The target is an RNA-binding protein from Bacillota.

Target sequence: MAQPLKLGTLVHSLAGRDAGEHYLVVGILEPNHVLVANGLNRPLKSPKKKNLRHLQARQQSPDVLAKKIQRRKARDEEIAGAIREMTGNSHFRGEREGNEPDVKEERCH

Starting minibinder sequence: QVLRILRQYRISMPYLERIMMEGADDEELIDAFFDDEDEELAAEAAAALKKVKKKKGGEGLKLERFRIYQYFIRRMFINMIREALLEELAAQ

Predicted structure:
């Protein structure tokens, strides 16, 4: 069953040109769409509208960031950083024998 | 990068199969796979789907719809690869 998506939820796309890409939910468009952003090619200023059926929820961002998103006070750096933290922290927790032996990526910017 | 785009394609195609088996209609399928950048392809896909619906129903319709989505989704990913290569050349 699809989890309810709320502001600050980390999701990834299941289909289309951005399949597998990660975003945070930055807006909710009832009944079945959300706005997502990654702070990079999809900044908060120009988020992407996506049907929530075609997203998979991964985890929640920290409450502080979620509140900032709700108040429209979050910054792109915070969005990109949170995604990097949440996806980097989960990549090697001893359960990725699916395909990747080591998913550590350099975060050079 | 081409490898990233190929991975995205490999995620999308099994998902297409799954949601079509679950009974997704063409409005949902078009929305799932085509973005604003793909407006022209989406319009072409919609036109092709309309023609098939006028001619057939039943089991033949499901297969033809699947092939239409495969075709246009593949065209989308080919376009993305072309754009990625051009962007790489312009950056060098």
């Amino acid at each position: 069953m699809a989890q309810p998506l709320k502001l600050g939820t980390l999701v990834h796309s299941l289909a289309g040109r951005d399949a597998g890409e990660h975003y945070l939910v930055v807006g909710i468009l009832e009944p079945n769409h959300v706005l997502v952003a990654n702070g990079l090619n999809r900044p908060l200023k120009s988020p992407k509208k996506k049907n929530l059926r075609h997203l998979q929820a991964r985890q929640q961002s920290p409450d502080v960031l979620a509140k900032k998103i709700q108040r429209r006070k979050a910054r792109d750096e915070e969005i990109a950083g949170a995604i990097r933290e949440m996806t980097g922290n989960s990549h090697f927790r001893g359960e990725r024998e699916g395909n990747e032996p080591d998913v550590k990526e350099e975060r050079c910017h | 990068q081409v490898l990233r785009i190929l991975r995205q394609y490999r995620i999308s195609m099994p998902y297409l199969e799954r949601i079509m088996m679950e009974g997704a209609d063409d409005e949902e399928l078009i929305d799932a796979f085509f973005d604003d950048e793909d407006e022209e392809l989406a319009a072409e896909a919609a036109a092709a789907l309309k023609k098939v619906k006028k001619k057939k129903g039943g089991e033949g319709l499901k297969l033809e719809r699947f092939r239409i989505y495969q075709y246009f989704i593949r065209r989308m990913f080919i376009n993305m690869i072309r754009e990625a290569l051009l962007e790489e050349l312009a950056a060098q």

All structures and binding effects here are computed rather than measured, so they may be mistaken.

## Round 1: R4K, Y15L, D31S and E83Q

In the binder's helix 1, Y15 lies against the target's L14, A15 and H54 and hydrogen bonds to H54 and the R53 backbone. Binder R4 (helix 1) and D31 (helix 2) only graze the target, and E83 (helix 4) makes no lasting contact.

Predicted binding is weaker, and the starting design remains the current lead. The variant cannot be placed reliably on the target. Y15L is the likeliest cause, since leucine lacks tyrosine's ring and hydroxyl, but it is not tested alone.

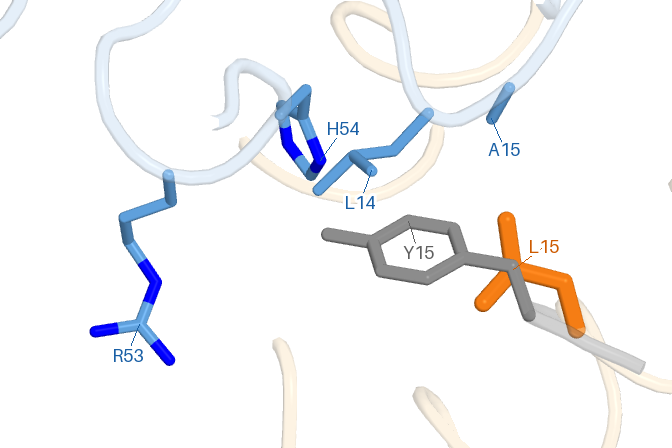
Y15L beside target L14, A15, R53 and H54, with the old side chain gray, the new one orange and target residues blue. Only one of the repeated predictions is pictured each time, with dashes for its possible hydrogen bonds; a bond that most other predictions lack is treated as absent in the text.

## Round 2: F33Y

The binder's F33, in helix 2, rests against target A15. Tyrosine adds a hydroxyl to its ring.

Computed binding is essentially unchanged, and the change is not kept. Y33 touches target G16 as well as A15, so there seems to be room for the hydroxyl but little use for it.

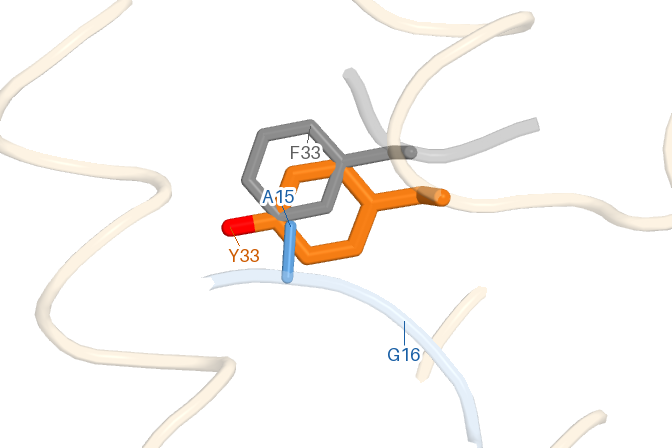
F33Y with target A15 and G16.

## Round 3: D31E

From helix 2, the binder's D31 just brushes the target's H33, N51 and H54. Glutamate has the same charge and is one methylene longer.

The result is a large predicted gain, and this variant becomes the current lead. E31 hydrogen bonds to target H33 and N51, probably because the extra length brings its carboxylate within reach. Elsewhere, binder S12 now touches target A15, and binder E28 trades its packing against target H54 for a backbone hydrogen bond.

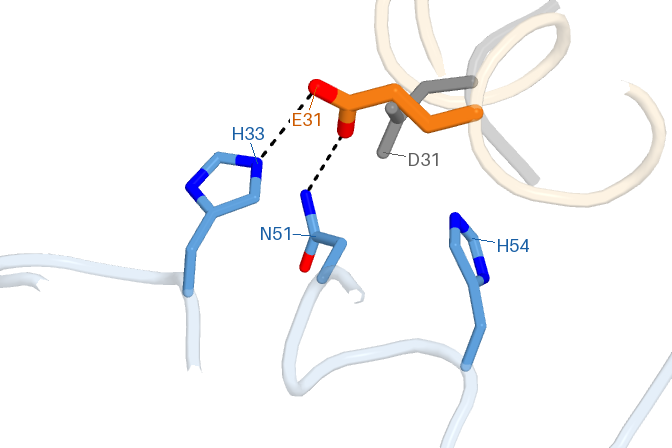
D31E with target H33, N51 and H54.

## Round 4: E28L, A32L and F33R

All three changes fall in the binder's helix 2. E28 forms a salt bridge with target R53, A32 sits against target H54, and F33 meets target A15.

Computed binding goes down sharply, with no dependable model of the complex. Any of the three could contribute: L28 cannot pair with a charge, L32 may crowd the histidine, and R33 puts a charge at a nonpolar contact.

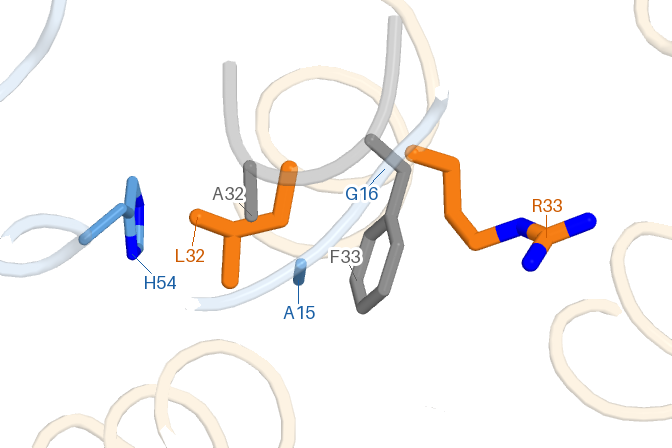
F33R and A32L, overlaid on the earlier design's pose, with target A15, G16 and H54.

## Round 5: I19K, E28Y and M80D

The binder's I19 (helix 1) skims target R53 and H54, the same pair that binder E28 engages. Its M80 (helix 4) lies along target R17.

Together these changes are expected to hurt. K19 has no stable contact, Y28 leans on target R53 and H54, and D80 forms a salt bridge with target R17. Binder E31 gains bonds to target R53 and H54, while binder Y15 loses its hydrogen bonds to both. That exchange may be a poor one, though the round does not separate the causes.

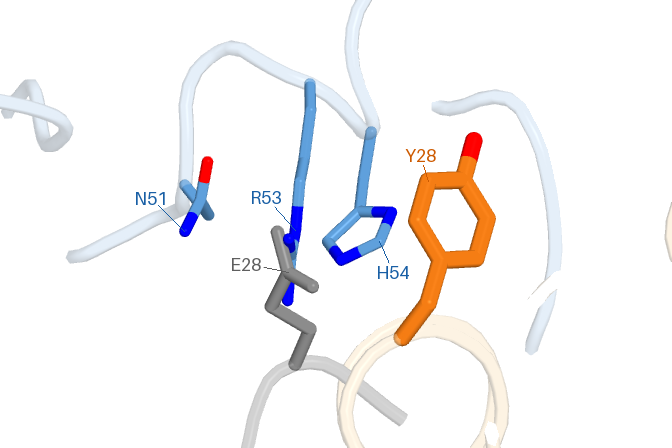
E28Y with target N51, R53 and H54.

## Round 6: Q8Y, S12Q and E28Y

In the binder's helix 1, Q8 and S12 hydrogen bond to the backbone of a target loop, at R17 and G16 respectively. Binder E28 pairs with target R53.

A large predicted loss follows, and the binder's position becomes uncertain. Bulkier side chains at 8 and 12 may not fit so close to the target's backbone, and tyrosine at 28 gives up the salt bridge.

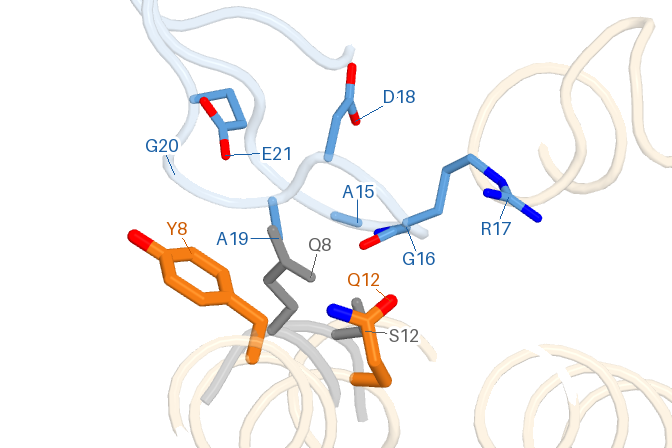
Q8Y and S12Q, overlaid on the earlier design's pose, with target residues A15 through E21.

## Round 7: M80D

This time the binder's M80, which lies along target R17, changes on its own.

Predicted binding is much weaker. D80 still touches target R17 and adds a salt bridge, while binder S12 slips off target A15. These contacts do not explain so large a drop, or why round 5 fares less badly with the same change. Perhaps methionine's flexible, nonpolar cover for the arginine is worth more than another charge in an already acidic neighborhood.

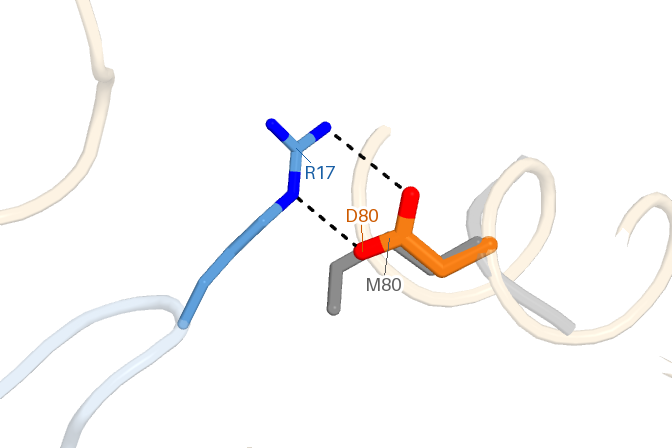
M80D with target R17, the old binder overlaid on the new pose.

## Round 8: S12N, E28D, K56L and F77T

Binder S12 touches target A15 and bonds to the G16 backbone, while binder E28 holds target R53 and H54. The binder's K56 is in a loop with no regular target contact, and its F77 (helix 4) rests on target G16 and R17.

Computed binding goes up, and all four changes enter the current lead. N12 keeps the backbone hydrogen bond and adds packing against target G16, and D28 preserves the glutamate's interactions. L56 and T77 have no lasting contacts. A snugger fit at 12 is a plausible reason, but no single change can take the credit.

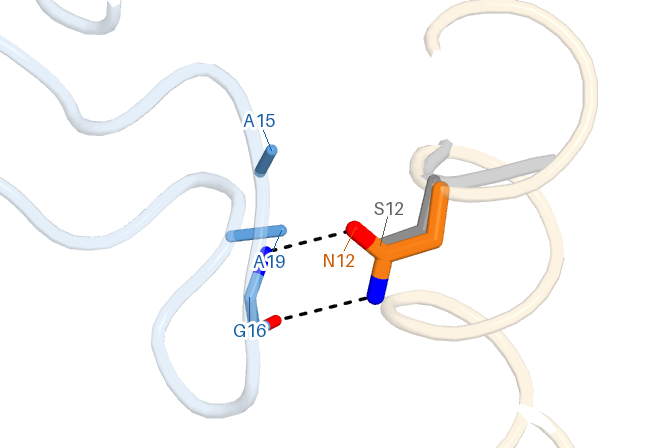
S12N with target A15, G16 and A19, the old binder overlaid on the new pose.

## Round 9: R4K

Early in helix 1, the binder's R4 makes only glancing contact with target E21.

Predicted binding holds level, so R4 stays. K4 does form a salt bridge with target E21, but ion pairs at the edge of an interface compete with water, which may be why this one adds so little.

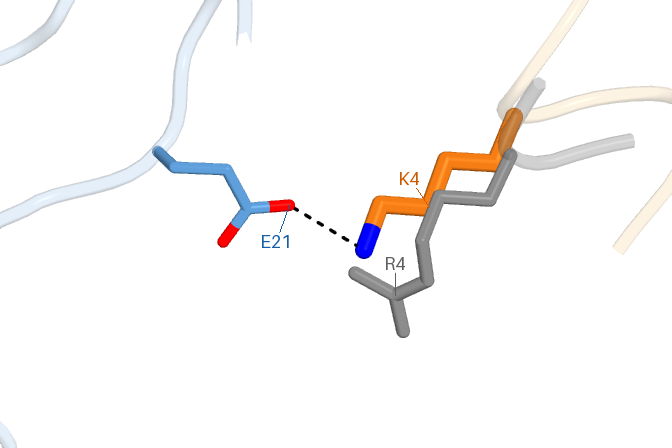
R4K with target E21.

## Round 10: R7F, D28P and F33I

The binder's R7 (helix 1) has no consistent partner on the target. In helix 2, its D28 pairs with target R53 and makes a backbone hydrogen bond to target H54, and its F33 covers target A15.

This set is expected to hurt badly, and no trustworthy bound arrangement emerges. Proline removes the charge and constrains the backbone, while branched isoleucine may be a poor substitute for a flat ring.

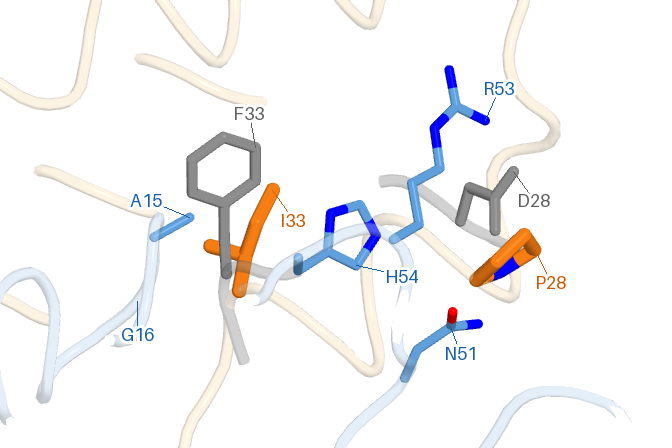
D28P and F33I, overlaid on the earlier design's pose, with target A15, G16, N51, R53 and H54.

## Round 11: R10A, I11P, F33H and D36A

In the binder's helix 1, R10 has no firm target contact and I11 touches target A19. Binder F33 meets target A15, and D36, in the following binder loop, pairs with target R42.

The predicted loss is large. H33 of the binder still reaches target A15, but P11 and A36 lose their partners. Binder Q8 releases target R17 and A19, binder N12 loses its packing against target G16, and binder Y9 engages target R17 instead. This reshuffling suggests that proline distorts helix 1, although the other changes may contribute.

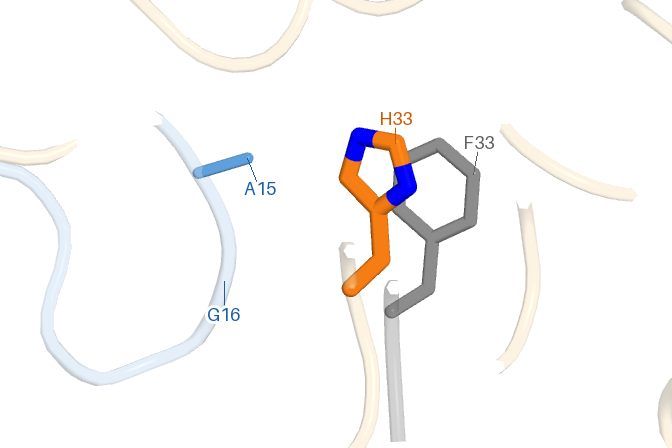
F33H with target A15 and G16.

## Round 12: L3A, E31D, E37K and E83S

Binder E31 hydrogen bonds to target H33 and N51. The binder's loop residue E37 forms a salt bridge with target R17, which binder E83 only brushes, and L3 (helix 1) has no stable contact.

There is no clear predicted gain or loss, and the current lead stands. D31 loses its hydrogen bonds, and K37 touches target R17 without the salt bridge. Given round 3, this is surprising. New links from binder D28 to target H54 and from binder D35 to target R42 may compensate, so the value of E31 seems to depend on its surroundings.

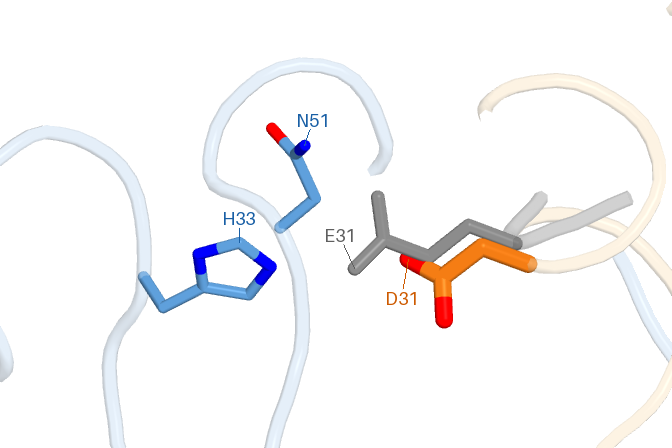
E31D with target H33 and N51.

## Round 13: Q1N, I11R and D36E

Q1, at the binder's tip, does not engage the target. Binder I11 sits against target A19, and binder D36 pairs with target R42.

Predicted binding is stronger, and all three changes are carried forward. R11 extends across target A19 and G20, E36 retains the salt bridge, and N1 stays free. Arginine's longer reach along the target loop may help, as may the longer acid at 36, but their effects are not separated.

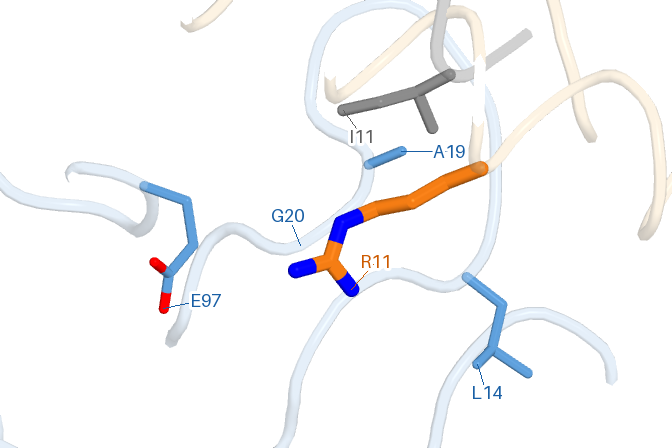
I11R with target L14, A19, G20 and E97.

## Round 14: R11P

The binder's new R11, spanning target A19 and G20 from helix 1, becomes proline.

Computed binding goes down. P11 has no lasting contact, binder Q8 shifts its hydrogen bond from the backbone of target R17 to that of A19, and binder N12 leaves target A15. As in round 11, the disturbance spreads to neighbors, probably because proline lacks the backbone NH that a helix needs.

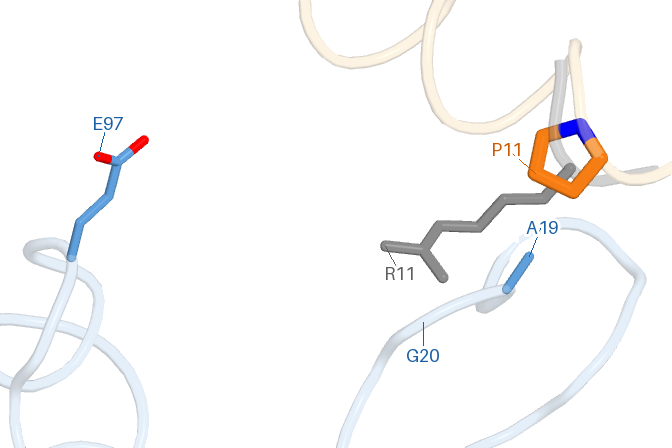
R11P with target A19, G20 and E97.

## Round 15: N1L, R4D, E31M and F33Q

The binder's N1 and R4 have no regular target partners. In helix 2, its E31 bonds to target H33 and N51, and its F33 lies against target A15.

The variant shows a steep predicted loss and cannot be positioned with confidence. Methionine cannot reproduce the carboxylate's hydrogen bonds, and glutamine replaces a nonpolar ring, which makes the helix 2 changes the likelier causes.

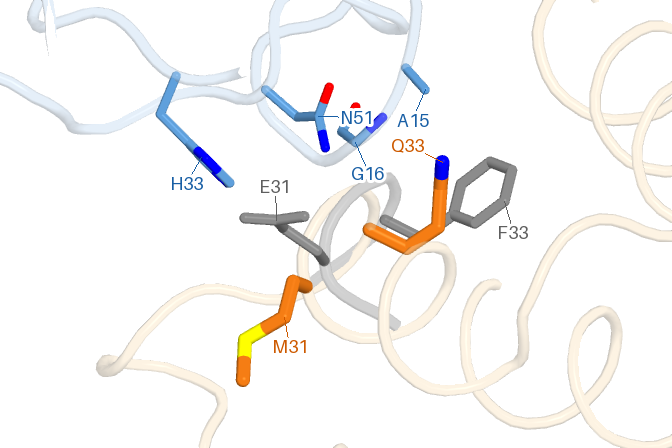
E31M and F33Q, overlaid on the earlier design's pose, with target A15, G16, H33 and N51.

## Round 16: R4T, Q8E, D28E and E83N

Binder Q8 bonds to the backbone of target R17 and touches A19. Binder D28 and E83 form salt bridges with target R53 and R17 respectively, while binder R4 is unengaged.

Predicted binding is weaker, so none of these changes is kept. E8 still touches target A19 but loses the hydrogen bond, plausibly because a carboxylate cannot donate one as an amide can. E28 keeps its salt bridge without the backbone bond to target H54, and N83 loses target R17. Each loss could play a part.

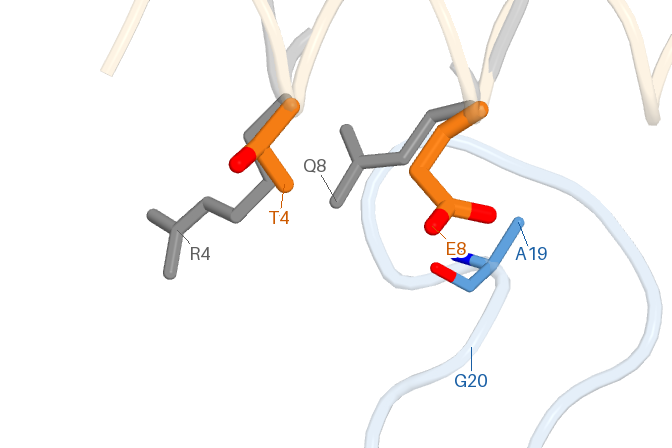
Q8E and R4T with target A19 and G20, the old binder overlaid on the new pose.

## The resulting design

The best design overall comes from round 13. It carries Q1N, I11R, S12N, E28D, D31E, D36E, K56L and F77T, and its predicted binding is much stronger than that of the starting design.

Final sequence: NVLRILRQYRRNMPYLERIMMEGADDEDLIEAFFDEEDEELAAEAAAALKKVKKKLGGEGLKLERFRIYQYFIRRMTINMIREALLEELAAQ

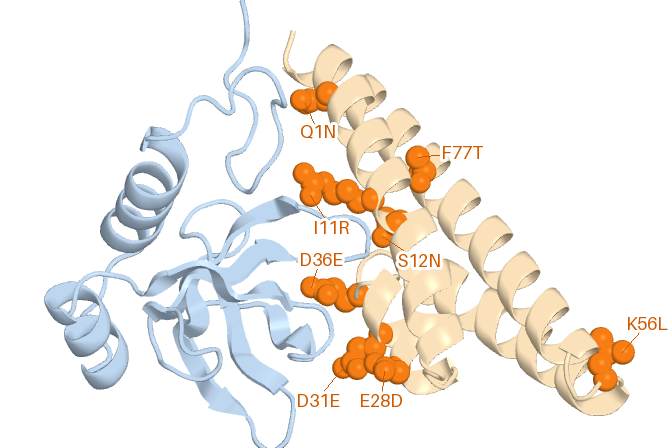
The whole final complex, with the target pale blue, the binder pale orange and side chains that differ from the start as orange spheres.

The predictions favor a binder whose helix 1 follows the target's L14 to G20 stretch closely. That means hydrogen bond donors such as Q8 and the compact N12, a long side chain such as R11, and a tyrosine at 15 that also reaches target R53 and H54.

In helix 2, they favor an acid at 28 for target R53 and a glutamate at 31 for target H33 and N51, the only change with a predicted gain on its own. Small A32 and a phenylalanine or tyrosine at 33 appear to suit the neighboring surface. The binder's acidic loop, D35 to D38, complements target R17, R42 and K48, while binder M76, M80 and E83 further enclose target R17.

The clearest things to avoid are proline at binder position 11 and aspartate at 80. Bulky residues at 8 and 12, an acid at 8, uncharged residues at 28 or 31, and loss of the ring at 15 or 33 also accompany predicted losses, though only alongside other changes. An added salt bridge alone brings no predicted gain at either 4 or 80.